# Side-chain recognition between a minibinder and a PIN family toxin

The target was the PIN family toxin component of a toxin-antitoxin system from an Anaerolineae bacterium.

Target sequence: MPTAVIDLTEMVRMAMQGPKRSLLFKAWESRAFVWITSEKIVAEFIEVAHRPKLQRMIRPLVLDAVVEAIRINSRFVTPAAKFPPCRDPKDNIIIATAVAAQSDFIVTSDNDMLDDEALSLALSEYHIRAILPSEFLDLL

Starting binder sequence: SIDKELEKLAFEDYFKVVDKEKEKLKKKLGGSDEELEKYLDENEDEFMDKVYEKLKEKIKKKQ

In silico complex, binder last:
């Protein structure tokens, strides 16, 4: 069963779509992969979801249900202290969490992770692959 | 497929459709923000089905 850390943008997309319509959330709910996360990722997700533009797009009851599902059914790890840094430092928590858990994937649409050859090489030494959500779903 | 193309949409496209459909619904309900929110709390699935119908139409037109 593949293990994956999901980046914040994709978590926001899940919350906007809701559990009934998010393909990634439905795949997780059906046990197609193990969702790995950290308290810091979840805290940042909640903070981002409450920003004014996003708050009006995410139903509060849906956000609560998604957060509760993550807390109950995902695997929590403490982020690693040493990890290959990303060009955009806001993504470092995603990488540090994946390194700590030795996750198979980082699911992201962020080109700073997908198209950075040095980062991709460094992540491959940890056996971690950054992957688009659509490509990840195809593997399941 | 259409479902995978939905996963690639920019948030701006999503926001525009949601806002447009909320405004249509608000007019039907008499223009009250309070009535709109109450309706959405009780009818979220129906509203989101409509939003997704419109998003799929946008994707088909681009292809």
């Amino acid at each position: 069963m593949p293990t994956a850390v999901i980046d914040l943008t994709e978590m926001v997309r899940m919350a906007m779509q809701g559990p009934k319509r998010s393909l990634l959330f439905k795949a997780w709910e059906s046990r197609a992969f193990v969702w790995i996360t950290s308290e810091k990722i979840v805290a940042e997700f909640i903070e981002v979801a409450h920003r004014p533009k996003l708050q009006r797009m995410i139903r509060p009851l849906v956000l609560d249900a998604v957060v509760e599902a993550i807390r109950i059914n995902s695997r929590f790890v403490t982020p690693a202290a040493k990890f290959p840094p990303c060009r955009d430092p806001k993504d470092n928590i995603i990488i540090a969490t994946a390194v700590a858990a030795q996750s198979d994937f980082i699911v992201t649409s962020d080109n700073d992770m997908l198209d950075d050859e040095a980062l991709s090489l460094a992540l491959s030494e940890y056996h971690i692959r950054a992957i688009l959500p659509s490509e990840f779903l195809d593997l399941l | 497929s259409i479902d995978k193309e939905l996963e690639k949409l920019a948030f701006e496209d999503y926001f525009k459709v949601v806002d447009k459909e909320k405004e249509k619904l608000k007019k039907k309900l008499g223009g009250s923000d309070e009535e709109l929110e109450k309706y959405l709390d009780e009818n979220e699935d129906e509203f989101m089905d409509k939003v997704y119908e419109k998003l799929k139409e946008k994707i088909k037109k681009k292809q």

All structures and effects described here were computed with a model, and though plausible, none has been checked by experiment.

Variant 1. The starting binder served as the template for K22R/E44Y/M48Q. In helix 2, K22 had hydrogen-bonded to the backbone of target R56; in helix 4, E44 lay against target R59 and M48 against target R21. Predicted binding was stronger, and the variant became the template. R22 kept the hydrogen bond and packed on R56, despite the nearby positive charges of R56 and R59. Y44 reached target V62 as well as R59, and Q48 added hydrogen bonds to the backbone of target M16 and Q17. These additions may have helped, but no mutation could be credited alone.

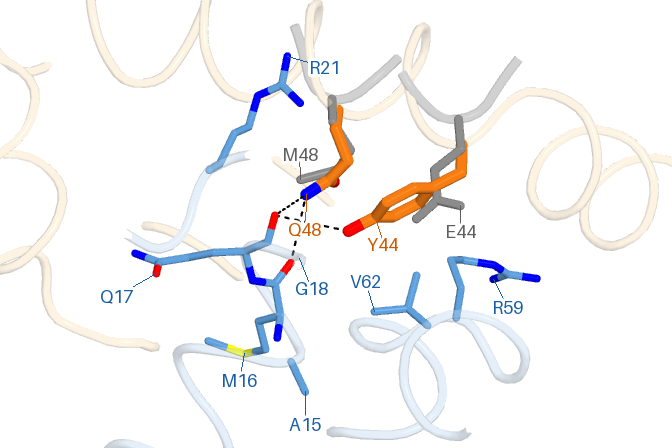
E44Y/M48Q near target M16, Q17, R21, R59 and V62, with old side chains gray, new ones orange and target residues blue. These views use one predicted model apiece and draw its polar contacts as dashes; the text follows the consensus of the predictions, so the two can differ.

Variant 2. E37A/L40F/D45L altered helices 3 and 4. E37 had made a salt bridge and a backbone hydrogen bond to target R59, L40 rested on that arginine, and D45 paired with target K20. The variant was far less likely to bind, by the model, and was dropped. No reliable complex emerged. Removing acids that faced basic residues was a plausible cause, although the bulkier F40 may have contributed.

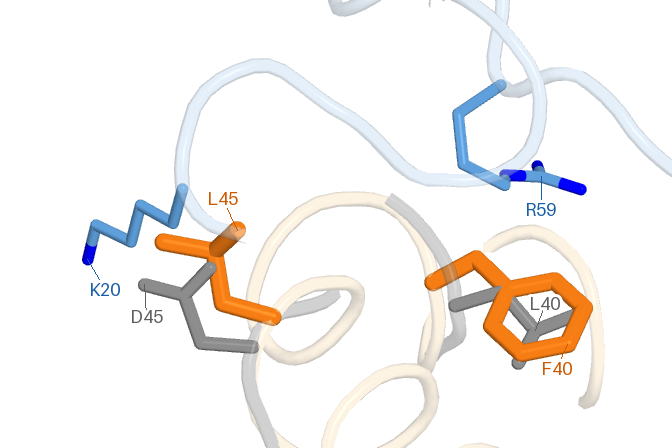
D45L/L40F laid onto the template's pose, beside target K20 and R59.

Variant 3. D3E lengthened an acidic side chain in helix 1 that touched target L23. Predicted binding was essentially unchanged, and the template kept D3. The glutamate found no lasting partner, suggesting that this contact mattered little here.

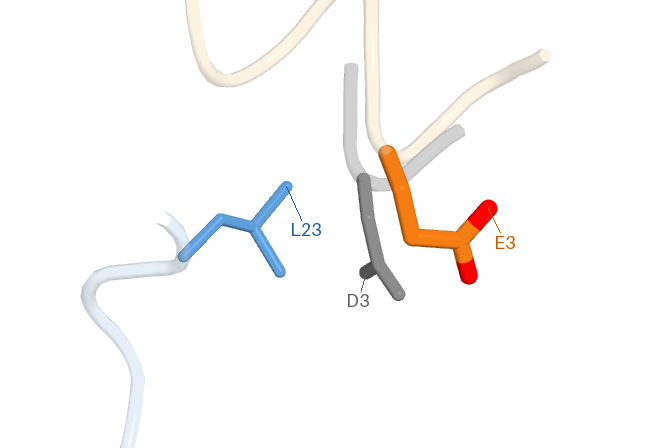
D3E beside target L23.

Variant 4. V18I/Y44T enlarged a helix 2 residue lying on target M57 and shrank the one touching target R59 and V62. The pair was expected to enhance affinity and was carried forward. I18 stayed on M57, while T44 touched only R59. Binder Y14 traded its hydrogen bond to the target M16 backbone for one to Q17, and binder Q48 lost its bonds to the target backbone. Isoleucine may have covered the methionine better, or threonine may have fitted more easily.

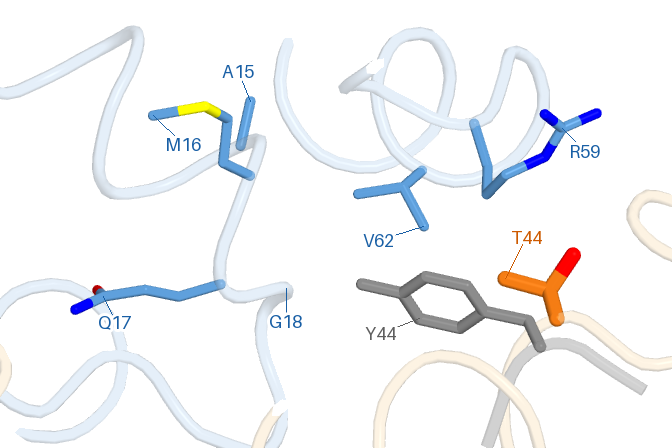
Y44T near target M16, Q17, R59 and V62.

Variant 5. R22Y replaced the arginine that packed on target R56, close to the like charges of R56 and R59. The mutation was predicted to weaken binding and was not kept. Y22 still lay on R56, and binder I18, F47 and Q48 gained contacts around target R56 and M57. However, binder E7 and Y14 lost contacts with target Q17, as did F15 with target M16. A shift across the interface apparently outweighed any relief of repulsion.

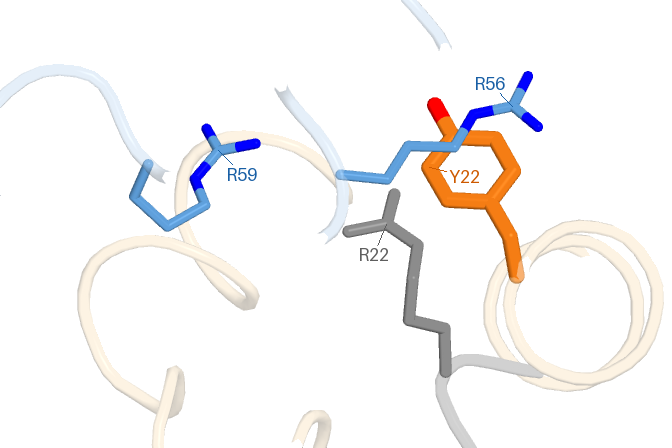
R22Y beside target R56 and R59.

Variant 6. T44L put a larger, nonpolar side chain where threonine had touched target R59. Predicted binding was much weaker, so threonine stayed. The model could not place the binder with confidence. Leucine may have crowded the site, though the even larger tyrosine had been accommodated in an earlier template.

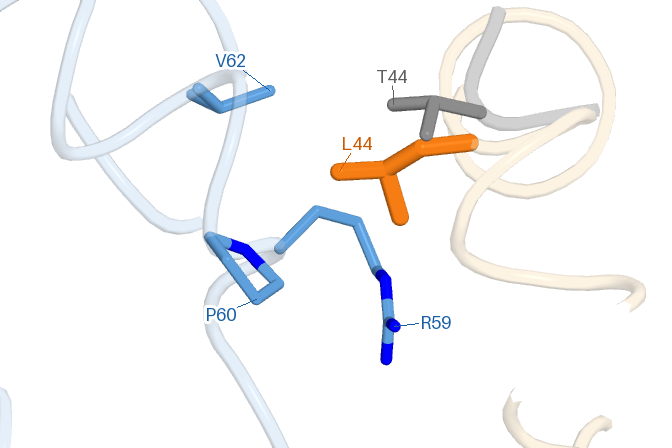
T44L laid onto the template's pose, near target R59, P60 and V62.

Variant 7. In D3A/L9I/Y14S, the original D3 touched target L23, and the backbone of loop residue L9 hydrogen-bonded to target R13. Y14, in helix 2, covered target M16 and Q17 and hydrogen-bonded to the latter. The combination was expected to hurt greatly and was discarded. A3 and I9 preserved the old contacts, but S14 only grazed M16, and binder E7 lost its bond to Q17. Loss of the aromatic ring was the likeliest explanation, though it was not tested alone.

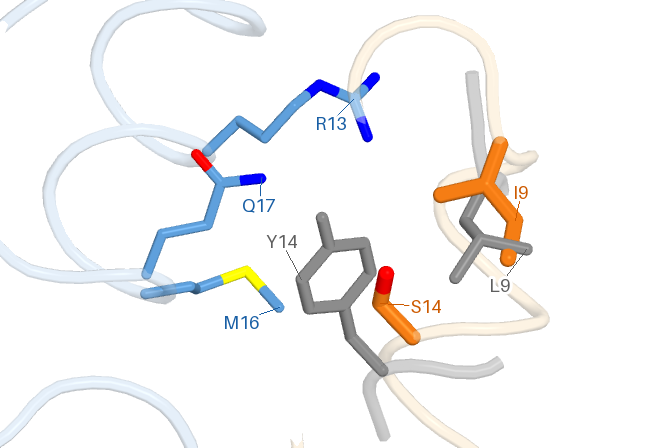
Y14S/L9I near target R13, M16 and Q17.

Variant 8. D3E was made again, now on the template carrying I18 and T44, where D3 still touched target L23. This time the variant was more likely to bind, by the model, and it became the template. E3 held the L23 contact. Binder Y14 gained packing on target R13, and Q48 regained its bond to the target M16 backbone and reached V62. The benefit seemed indirect and dependent on the surrounding sequence.

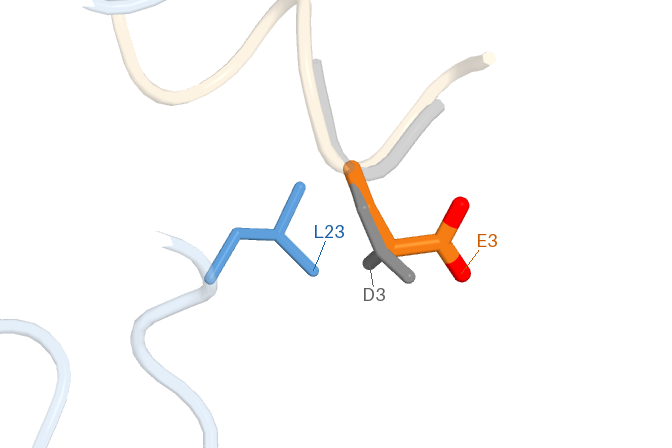
D3E next to target L23.

Variant 9. R22M removed the positive charge from the residue lying on target R56 and near R59, while keeping a long side chain. It was expected to reduce affinity sharply, and R22 was retained. No dependable pose was found. Since tyrosine had also fared poorly, arginine seemed to offer something beyond bulk, which its contacts did not fully explain.

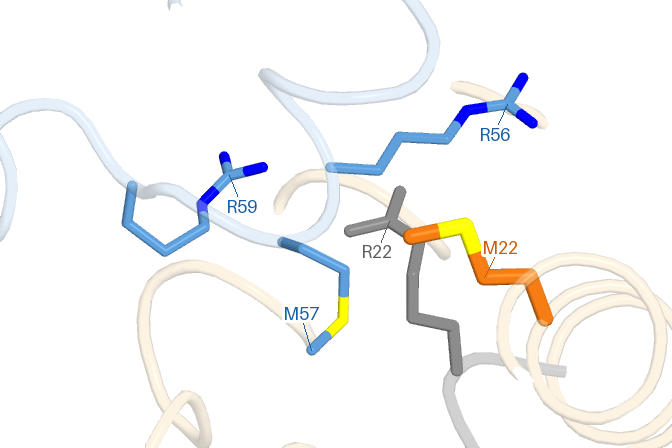
R22M near target R56, M57 and R59.

Variant 10. Y14F/T44F/D49E changed the tyrosine that packed on target R13, M16 and Q17 and hydrogen-bonded to Q17, the threonine on target R59, and a helix 4 aspartate paired with target R21. Predicted binding fell steeply, and the template stood. The complex was too uncertain for contacts to be read. Phenylalanine lacks the tyrosine hydroxyl and is much bulkier than threonine, so either ring could have been responsible.

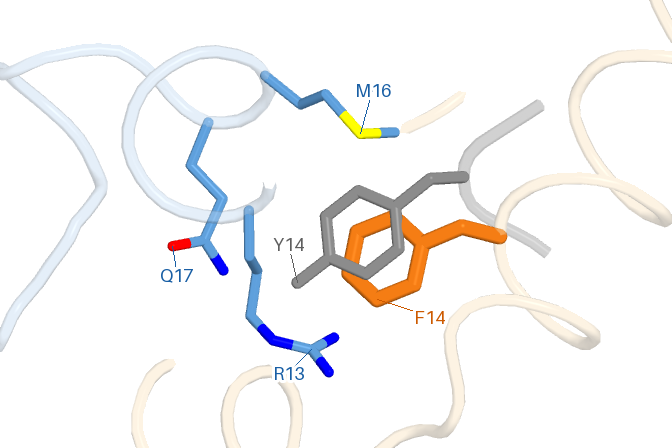
Y14F near target R13, M16 and Q17.

Variant 11. F11R/T44Y replaced the helix 2 phenylalanine nestled among target T9, V12, R13 and M16, along with the threonine on target R59. By the model, binding became far less likely, and neither mutation was kept. The binder had no convincing placement. A positive charge would probably suit the largely nonpolar patch beside R13 poorly, but its effect could not be separated from that of Y44.

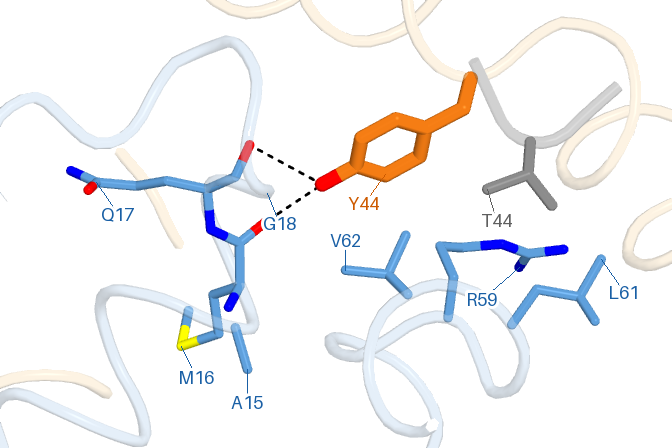
T44Y near target Q17, R59, L61 and V62.

Variant 12. T44Y was then made alone, at the same contact with target R59. It was predicted to weaken binding greatly, and the template was unchanged. Y44 reached target V62 as well as R59, but binder Q48 lost V62, Y14 lost target R13 and K4 lost target L23. The ring may have displaced Q48 and shifted the binder. This suggested that Y44T had contributed to the gain in variant 4, and that Y44 could account for the loss in variant 11.

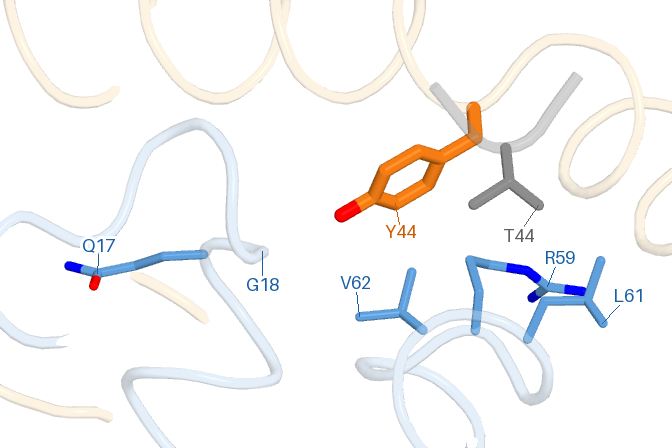
T44Y alone, near target G18, R59, L61 and V62.

Variant 13. A10P/D49E changed a loop alanine with no persistent target contact and the aspartate paired with target R21. The mutations were expected to help, and both entered the template. P10 likewise stayed clear of the target, and E49 maintained the salt bridge. The contacts did not explain the gain; proline may have stiffened the loop before helix 2, or glutamate may have reached R21 more comfortably.

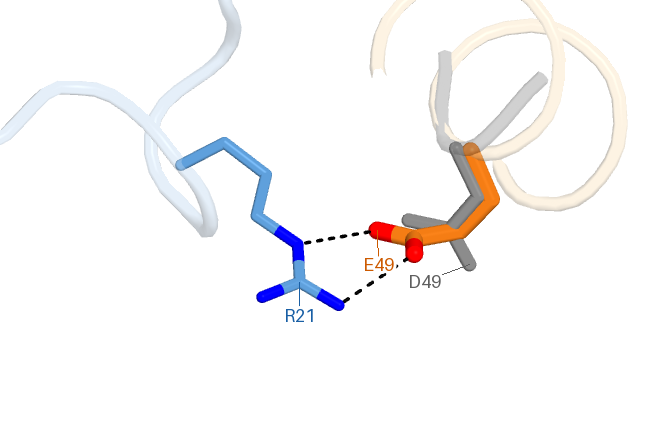
D49E beside target R21.

Variant 14. L9W/T44I altered the loop residue whose backbone bonded to target R13 and the threonine against target R59. Predicted binding was far weaker, and the variant was set aside. W9 kept the backbone bond, and I44 added target L61. Binder E7 moved from target Q17 to L23, while F47 lost target R59. The result fitted a preference for a small polar residue at position 44, although tryptophan may have shared the blame.

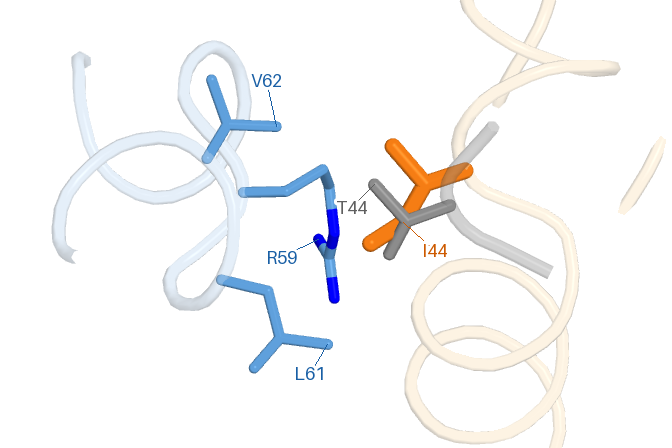
T44I near target R59, L61 and V62.

Variant 15. I18V/E49D/Y52D shortened side chains that touched target M57 (I18) and R21 (E49 and, in helix 4, Y52). The set was expected to reduce affinity and was not adopted. Each replacement kept its partner, but D52 formed no salt bridge with R21. Binder K4, Y14 and F15 lost packing on target L23, R13 and M16, respectively, despite gains by E7 and D45. The shorter side chains may have supported the interface less well.

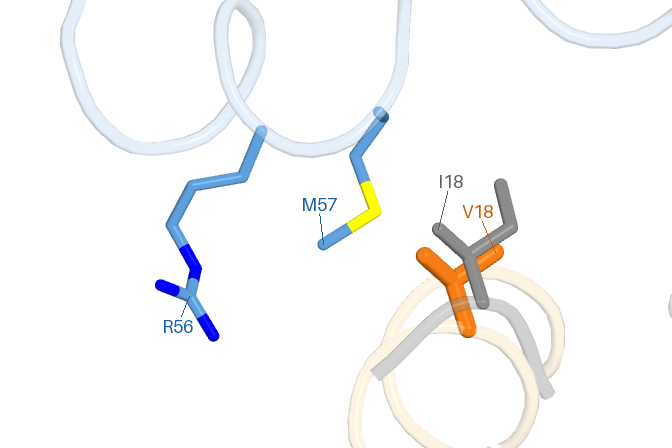
I18V near target R56 and M57.

Variant 16. F11M/D41G removed the ring that lay among target T9, V12, R13 and M16 and a helix 3 salt bridge to target R59. The model made this variant much less likely to bind, so it was dropped. It yielded no trustworthy pose. Methionine lacks the ring's flat face, and glycine both removes the charge and tends to destabilize helices; either could have mattered.

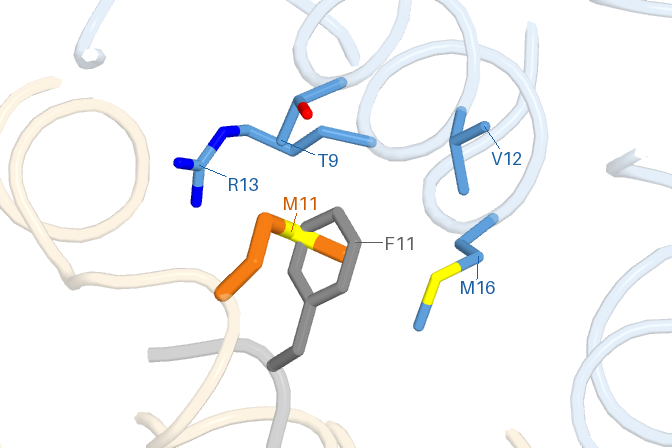
F11M among target T9, V12, R13 and M16.

Variant 17. F15E put an acid in place of the helix 2 ring that packed on target M16, K53, L54 and M57. A large loss of affinity was predicted, and F15 was kept. E15 formed a salt bridge with K53 and still touched M57, but lost M16 and L54. Binder F47 and Q48 also lost contacts. The new ion pair apparently could not repay the loss of hydrophobic packing.

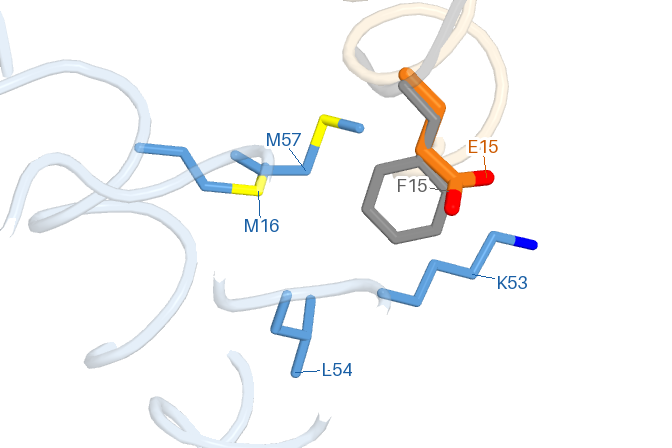
F15E among target M16, K53, L54 and M57.

Variant 18. Q48K replaced the glutamine that hydrogen-bonded to the target M16 backbone and touched V62. It was expected to hurt badly and was not carried forward. The model settled on no clear arrangement. Lysine probably could not reproduce the neutral amide's fit, and it would have brought positive charge near target K20.

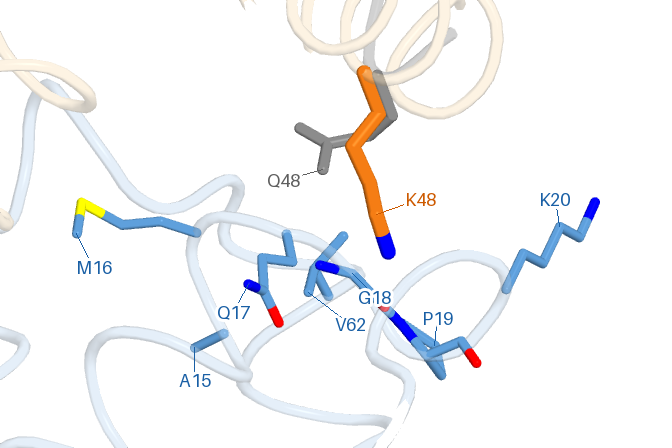
Q48K laid onto the template's pose, near target M16, Q17, K20 and V62.

Variant 19. I18F/D45N/Y52H changed residues that lay on target M57, paired with target K20 and rested on target R21, respectively. Predicted binding was much weaker, and the template was retained. F18 reached target M16 as well as M57, and H52 stayed on R21, but N45 scarcely met K20. Binder F47 lost target R59, and Q48 lost V62. The missing salt bridge or crowding by F18 may have unseated helix 4.

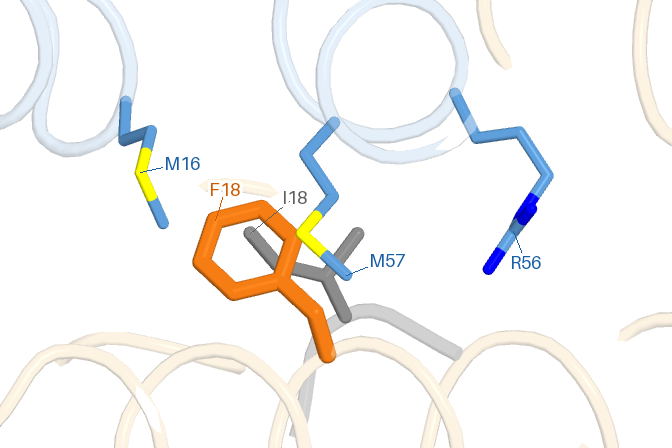
I18F near target M16, R56 and M57.

The best design was variant 13, which differed from the starting binder by D3E/A10P/V18I/K22R/E44T/M48Q/D49E. Its interface was modelled with confidence, and its predicted binding was far stronger than at the start.

Final binder sequence: SIEKELEKLPFEDYFKVIDKEREKLKKKLGGSDEELEKYLDENTDEFQEKVYEKLKEKIKKKQ

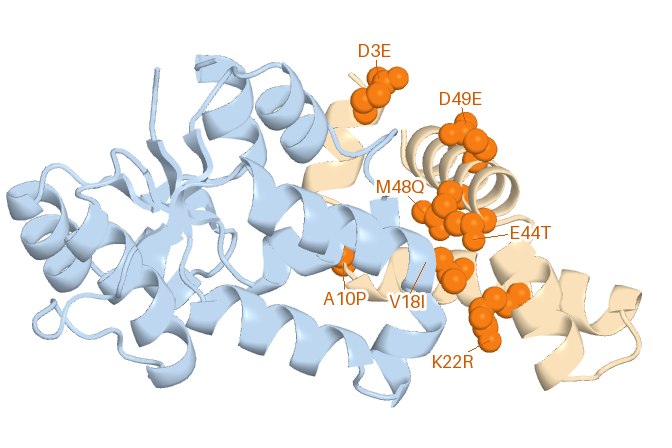
The final complex, with the target pale blue, the binder pale orange and side chains that differ from the start as orange spheres.

Against this target, the predictions favored a nonpolar face on binder helix 2, with aromatic F11, Y14 and F15 around target M16 and I18 on target M57. They also favored acids facing the target's basic residues: E37 and D41 at R59, D45 at K20 and E49 at R21. Most of these preferences rested on combined mutations, with only F15 tested alone. Single mutations further supported arginine at binder position 22 despite the like charges nearby, small polar threonine at 44, neutral glutamine at 48 and, depending on context, glutamate at 3. The changes to avoid, by the model, were charged or small replacements for the helix 2 rings, removal of those acids, bulky residues at 44 and lysine at 48.